# Minibinder variants against a Streptomyces AsnC family transcriptional regulator

Target, an AsnC family transcriptional regulator from Streptomyces: MHSGGRGEGARRVARLRRSGVILGHELRLDPAKLGRGLEALLSVQLRPHRRELVGPFVERIRALPESRSLFHLAGPDDYLVHVAVADTADLQRLVLDEFTSRREVARVETRLIFQQWSCGPLLPPARDGSAIS

Starting binder: GVVVAEFELEDPKGNEYTFTIRAPKPEGASEEFEQAKEKVLKQMKEIKEKYKDDPEKRQEEANKAIVGYMQDLGDIYKQWEKEQEAKANQ

Here is the predicted structure of the unmutated complex.
């Protein structure tokens, strides 16, 4: 009954994409079934007098196959890196090779993730009903 | 709660660094988590003594102990999680 709904949905997506509300599409993948079932957050402090190395650091971490996301933080640590690896040996190797051994990195704290949950859809804030009704 | 284990290490070039592991500690598994921490800290003390004159081997063995510690924490958490699911189904 709703064959036209697919064409209507495609036009709505196009409008949202043109307006910048929709930034793109990605598959949601299970890291464990991809062989990356161990996840952690790496809290990273950079050496303060090496500001010229910040850009290269960010680009290098974004390029790592283990990196899921990277956050620049306010606080004592500069960055938080979400990583996914196969096992604990890979995690330790990653931390040593790509973090503690690098001259721009002052310290790293490995925070093990034992559990994580997805949350509901991203929606605009609720509005006063008088403005809409 | 959390468990925090901090290791003061020296790389083969002689540079000192601190390596820190932080993990969630469920209320019902606190004793097991603390025992795992005591075990790895004892292992690190023994490694530093045994390989005090062999920095490359010292680092290799320390990494193995830390990997084992992280595996122990994961195993304890998984067992606790299974026990909680079993209790919820009774």
């Amino acid at each position: 009954m709703h064959s036209g709904g697919r064409g209507e949905g495609a036009r709505r997506v196009a409008r949202l994409r043109r307006s910048g509300v929709i930034l793109g599409h990605e598959l949601r993948l299970d890291p464990a079934k991809l062989g990356r079932g161990l996840e952690a957050l790496l809290s990273v402090q950079l050496r303060p007098h090496r500001r010229e190395l910040v850009g290269p650091f960010v680009e290098r971490i974004r390029a790592l196959p283990e990196s899921r996301s990277l956050f620049h933080l306010a606080g004592p640590d500069d960055y938080l890196v979400h990583v996914a690896v196969a096992d604990t040996a890979d995690l330790q190797r990653l931390v040593l090779d790509e973090f503690t051994s690098r001259r721009e990195v002052a310290r790293v704290e490995t925070r093990l993730i034992f559990q994580q949950w997805s949350c509901g859809p991203l929606l605009p804030p609720a509005r006063d009903g008088s403005a809409i009704s | 709660g959390v468990v925090v284990a901090e290791f003061e290490l020296e790389d083969p070039k002689g540079n000192e660094y601190t390596f820190t592991i932080r993990a969630p500690k469920p209320e019902g598994a606190s004793e097991e988590f603390e025992q795992a921490k005591e075990k790895v800290l004892k292992q690190m003390k023994e490694i530093k003594e045994k390989y005090k004159d062999d920095p490359e081997k010292r680092q290799e063995e320390a990494n193995k102990a830390i990997v084992g510690y992280m595996q122990d924490l994961g195993d304890i958490y998984k067992q606790w999680e299974k026990e909680q699911e079993a209790k919820a189904n009774q």

None of these binders was made or assayed; all structures and binding effects were computed.

## 1. R22E+P24E

R22E+P24E was annotated as sharply lowering predicted affinity relative to the starting design, which remained the parent. In the parent's second strand, R22 formed a salt bridge with target E109 and backbone hydrogen bonds with target T110 and L112, while P24 rested against target F114. The variant could not be placed reliably on the target. A carboxylate beside the F114 ring may have been unfavorable, but neither change was isolated.

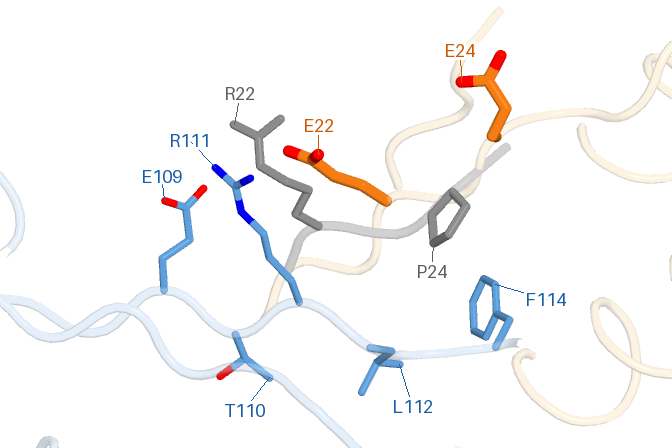
R22E+P24E, with old side chains in gray, new ones in orange, and target E109, T110, R111, L112 and F114 in blue. These views use one predicted model apiece and draw its polar contacts as dashes; the description keeps to bonds found in a majority of the models.

## 2. P24W

Set against the parent, P24W was far inferior in modelled binding and was dropped. The compact proline had met target F114, whereas the tryptophan variant had no dependable binding arrangement. The bulky indole may not have fitted the space.

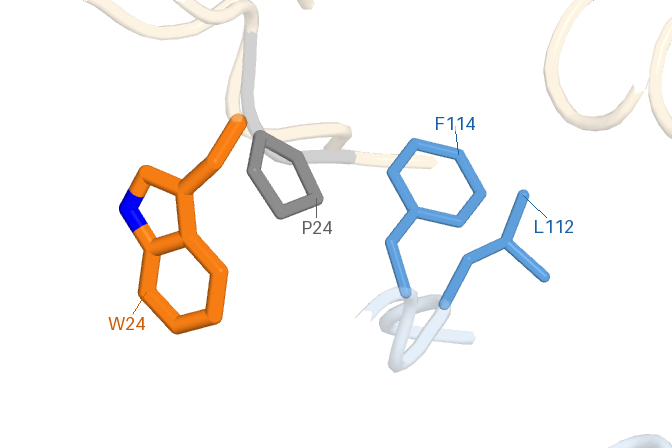
P24W laid onto the parent's pose, beside target L112 and F114.

## 3. P24N

The main point about P24N was that it weakened the predicted interaction, so proline stayed. Again the binder's position was uncertain, leaving no new contacts to interpret. A polar amide plausibly offered target F114 less nonpolar contact, which this parent may have depended on.

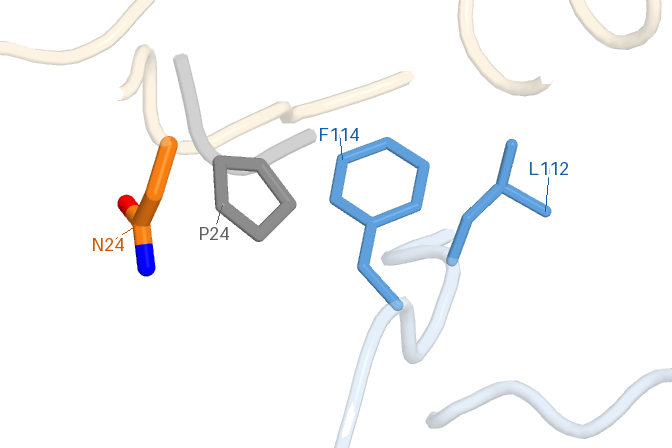
P24N near target L112 and F114.

## 4. F19Q

In the model, F19Q appeared to leave the binder far better at binding the target. On the binder's second strand, F19 had lain against Q92 and V95 of a target helix. Q19 instead hydrogen-bonded to Q92, and binder L73 gained contact with target L112. An amide that can both donate and accept hydrogen bonds probably suited Q92 better than a phenyl ring did. This variant became the parent.

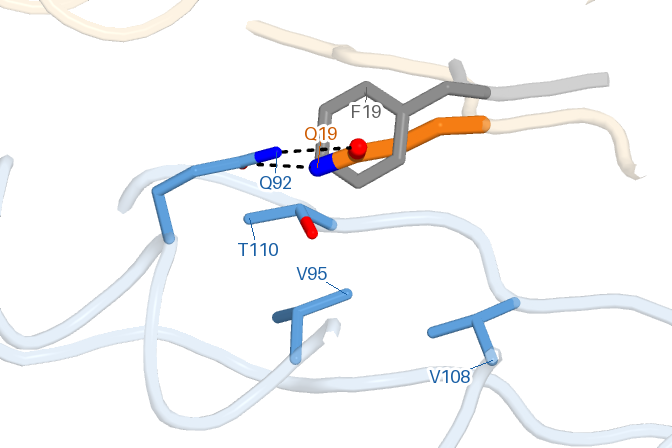
F19Q among target Q92, V95, V108 and T110.

## 5. A23K+I66T

What A23K+I66T did to predicted binding was weaken it severely, and both changes were discarded. Binder A23 had nestled against target L112 and F114, while I66, in the binder's second helix, only grazed target Q92. No trustworthy complex emerged for the variant. A long, charged lysine on a hydrophobic patch seemed a likely cause, though I66T could have contributed.

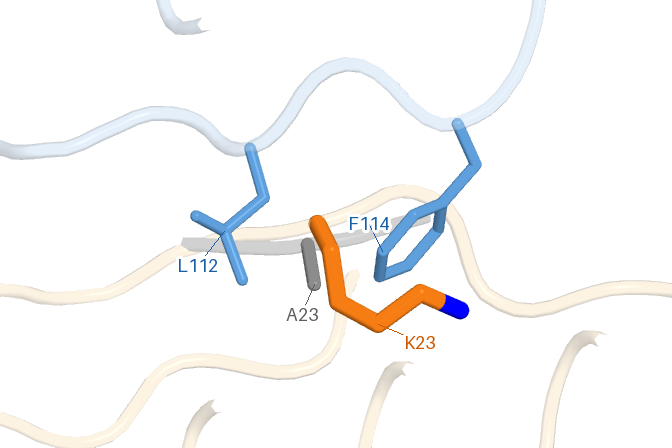
A23K beside target L112 and F114.

## 6. M70L

M70L was classed as affinity-lowering in the prediction and was not kept. From the binder's second helix, leucine reached the same target residues as methionine: T88, L91 and L112. However, binder I21 lost its contacts with target T110 and L112. The branched leucine may have fitted less readily than flexible methionine, disturbing the strand's seating.

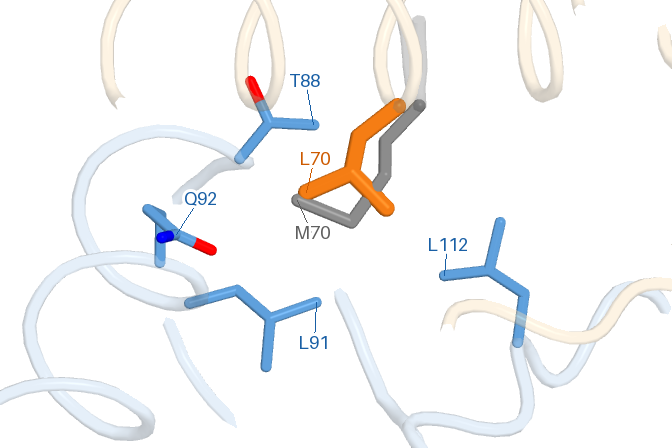
M70L with target T88, L91, Q92 and L112.

## 7. Y17F

Compared with the parent, Y17F was practically indistinguishable in computed binding, so tyrosine stayed. Without its hydroxyl, the ring still met target T100 but no longer L96. Backbone hydrogen bonds appeared from binder E16 to target R47 and from binder T18 to target V108, with no net benefit. The hydroxyl seemed dispensable.

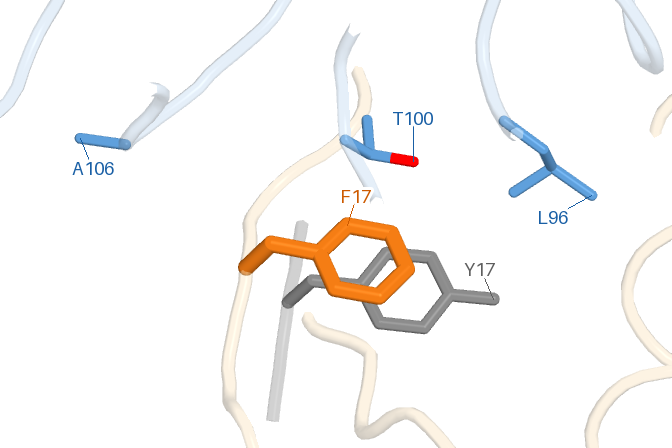
Y17F near target L96, T100 and A106.

## 8. V67T

The thing to note about V67T was that it left the predicted interaction essentially alone. Threonine, similar to valine in shape, kept contact with target T88 and A89 but gave up Q92, which binder M70 now reached. Binder Q71 stopped leaning on target T88, and the E16 and T18 backbone bonds of variant 7 reappeared. These shifts may have balanced out, and the parent was retained.

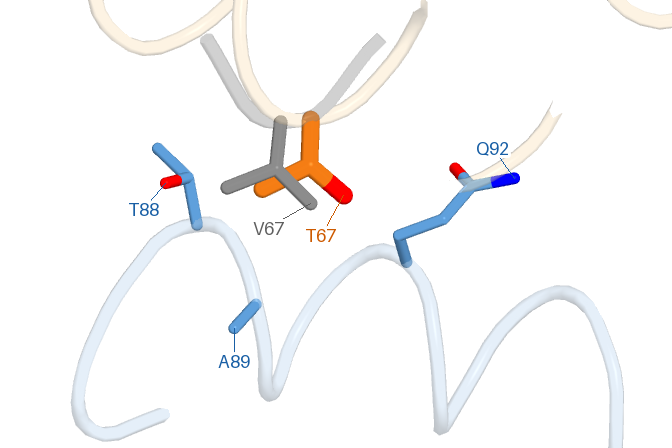
V67T beside target T88, A89 and Q92.

## 9. T18S

As modelled, T18S left the binder no better or worse at binding, and it was set aside. Threonine had only brushed target T100 and V108. Serine was similarly tenuous there and at target A106 and R107, suggesting that neither side chain contributed much directly.

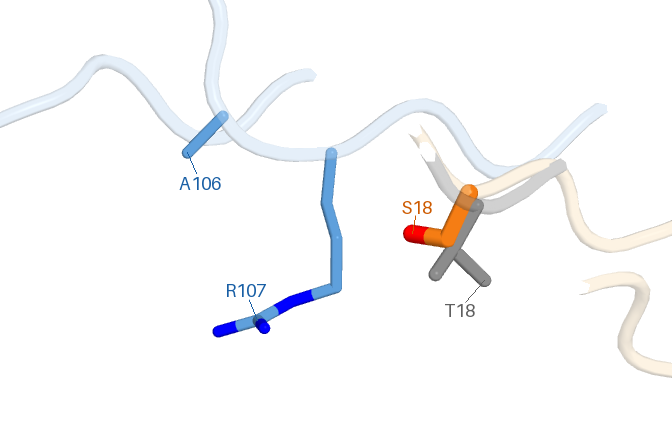
T18S near target A106 and R107.

## 10. R22E+Q59F

The effect of R22E+Q59F on expected binding was to leave it about as it was, and the parent stood. Binder R22 had paired with target E109 while lying near the like-charged target R111. E22 reversed this, bridging to R111 while lying near E109, and kept the backbone bonds. Either charge therefore seemed to meet both attraction and repulsion. Binder position 59 had no lasting target contact before or after, and binder L73 lost touch with target L112. In hindsight, P24E became the likelier source of trouble in variant 1, although the parents differed.

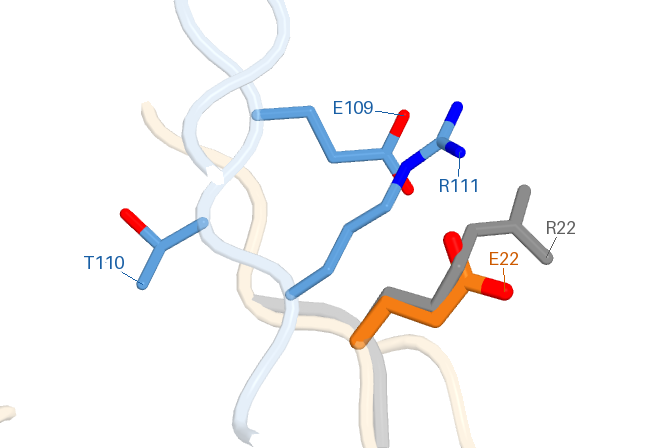
R22E with target E109, T110 and R111.

## 11. G74I

G74I was predicted to be affinity-enhancing and became the parent, carrying F19Q with it. Glycine in the binder's second helix had scarcely reached target F114, whereas isoleucine settled against target L38. Binder T18 gained a backbone bond to target V108, though binder I21 lost contact with target L112. The added hydrophobic contact probably helped, and replacing glycine may also have steadied the helix.

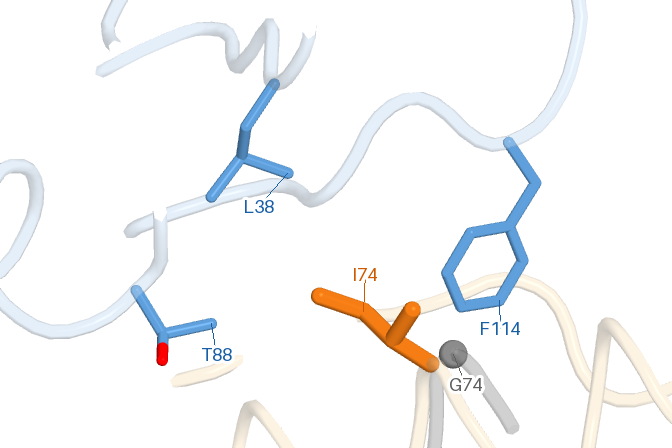
G74I among target L38, T88 and F114.

## 12. F33Q+I66A

Against the new parent, F33Q+I66A showed inferior predicted binding and was dropped. F33, in the binder's first helix, had pressed against target F114, but Q33 made no persistent target contact. Binder I66 lay against target Q92 in this parent, and alanine hardly reached it. Binder I21 also lost target T110. Both changes removed nonpolar surface, so either could have been responsible.

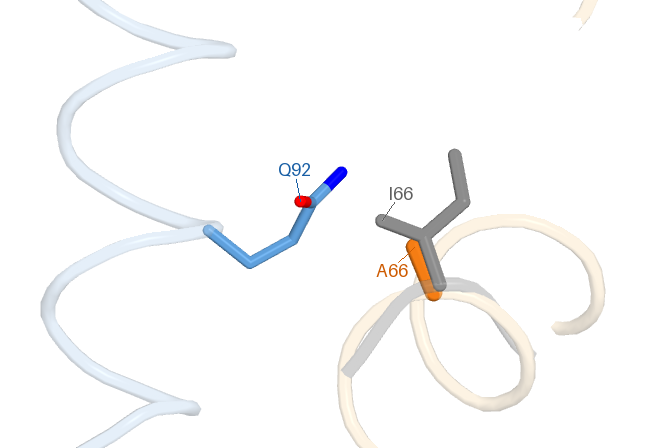
I66A beside target Q92.

## 13. P24N

The notable thing about P24N on this parent was that it left the modelled interaction roughly unchanged, unlike in variant 3. Asparagine only skimmed target F114. Binder I21 lost target T110, and binder R22 lost its salt bridge to target E109 and its backbone bond to L112. Meanwhile, binder E6 formed a salt bridge with target R107, and binder I74 reached target L112. With Q19 and I74 present, the interface may have relied less on proline. The change was not adopted.

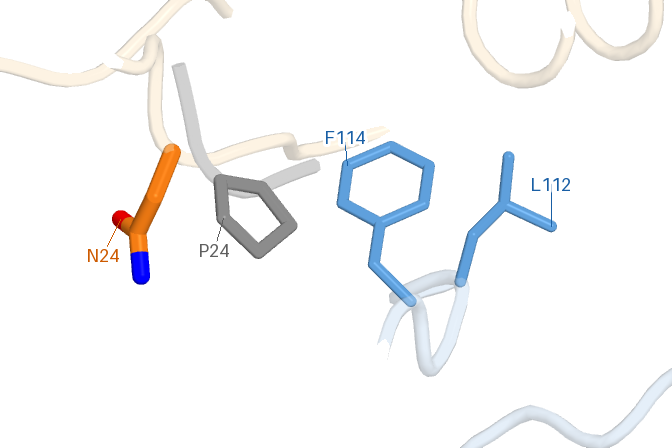
P24N with target L112 and F114.

## 14. T18V+T20S

In the model, T18V+T20S appeared to make the binder better at binding, and both changes were carried forward. The positions kept their backbone bonds along the target strand, V18 with A106 and V108, and S20 with V108 and T110. V18 lay against target R107 as threonine had, while S20 hydrogen-bonded to target E109, which T20 had simply rested against. Binder E6 gained a salt bridge to target R107, and binder I21 recovered target L112. Valine's preference for strands or serine's new bond might have explained the gain, but their effects were not separated.

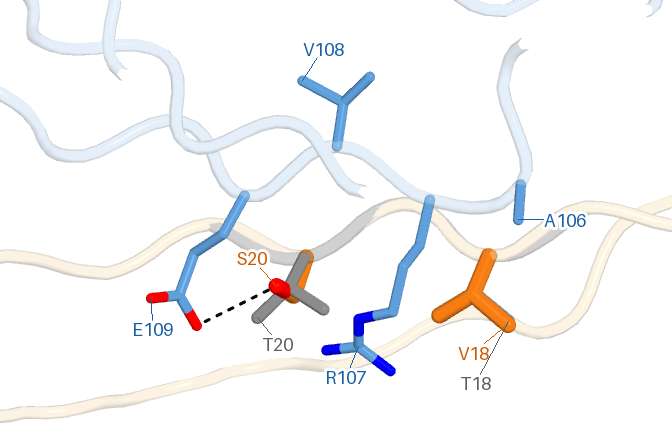
T18V+T20S along target A106, R107, V108 and E109.

## 15. E16P+Q79K

What E16P+Q79K did to computed binding was leave it much the same, so neither change was kept. Binder P16 preserved the backbone hydrogen bond to target R47, which apparently did not need the glutamate side chain. Binder position 79 made no sustained target contact as either residue.

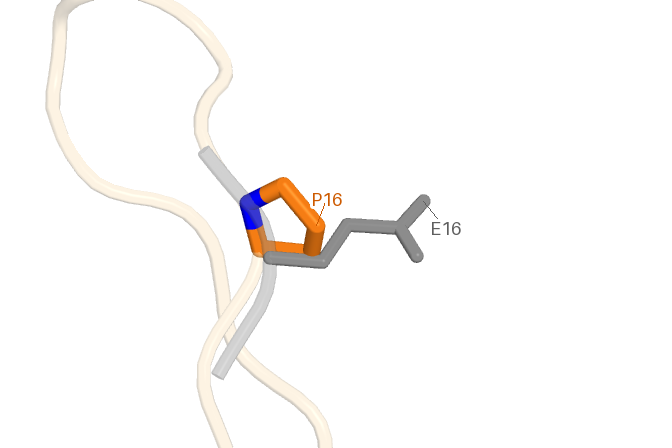
E16P, with no target residue close enough to be drawn.

## 16. L73F

L73F was annotated as preserving predicted affinity and did not replace the parent. Binder L73 had touched target L112, whereas F73 met target F114, as binder I74 now did too. In exchange, binder A23 and F33 lost F114, and binder M70 lost L112. The larger ring seemed to redistribute hydrophobic contact without improving it.

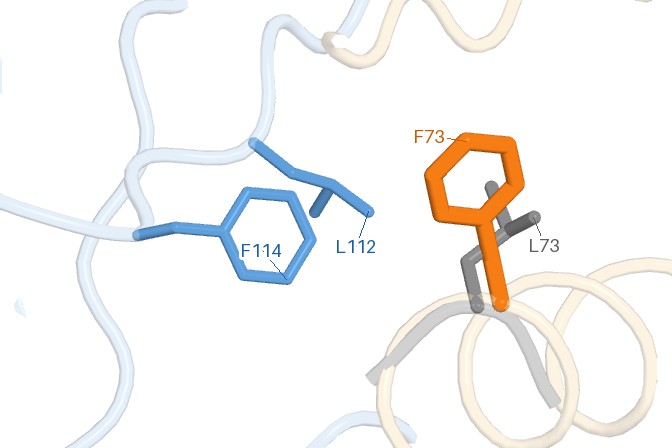
L73F near target L112 and F114.

## Final design

Variant 14, carrying T18V+F19Q+T20S+G74I, was the best overall. Its predicted binding was far better than that of the starting design, and its interface was modelled with confidence.

Final binder: GVVVAEFELEDPKGNEYVQSIRAPKPEGASEEFEQAKEKVLKQMKEIKEKYKDDPEKRQEEANKAIVGYMQDLIDIYKQWEKEQEAKANQ

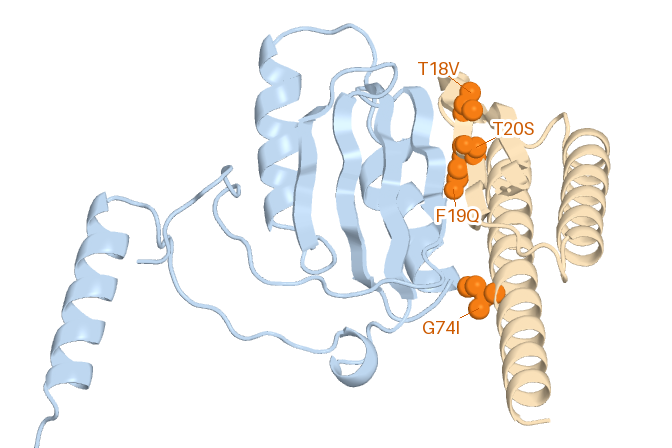
The whole final complex, with the target in pale blue, the binder in pale orange, and side chains that differ from the start as orange spheres.

## What the predictions favored

The predictions favored a binder strand paired with the target's A106–L112 strand through the backbones of binder positions 18, 20 and 22. Valine at 18 and serine at 20 were preferred as a pair, while 22 appeared to accept either charge beside target E109 and R111. The largest predicted gain came from glutamine at binder position 19, a hydrogen-bonding partner for target Q92.

Around target L112 and F114, the favored binder side chains were mostly nonpolar: I21, compact A23 and P24, aromatic F33 and Y77, flexible M70, and leucine or phenylalanine at 73. Binder I74 extended this surface to target L38, while binder N63, Q71 and Y77 supplied hydrogen bonds to target Q92, T88 and Q115, respectively.

The predictions disfavored tryptophan at binder position 24 and leucine at 70, and tolerated asparagine at 24 only in an improved parent. They also argued against placing charge at binder 23 or 24, or removing nonpolar bulk from 33 and 66, although that evidence came only from paired changes.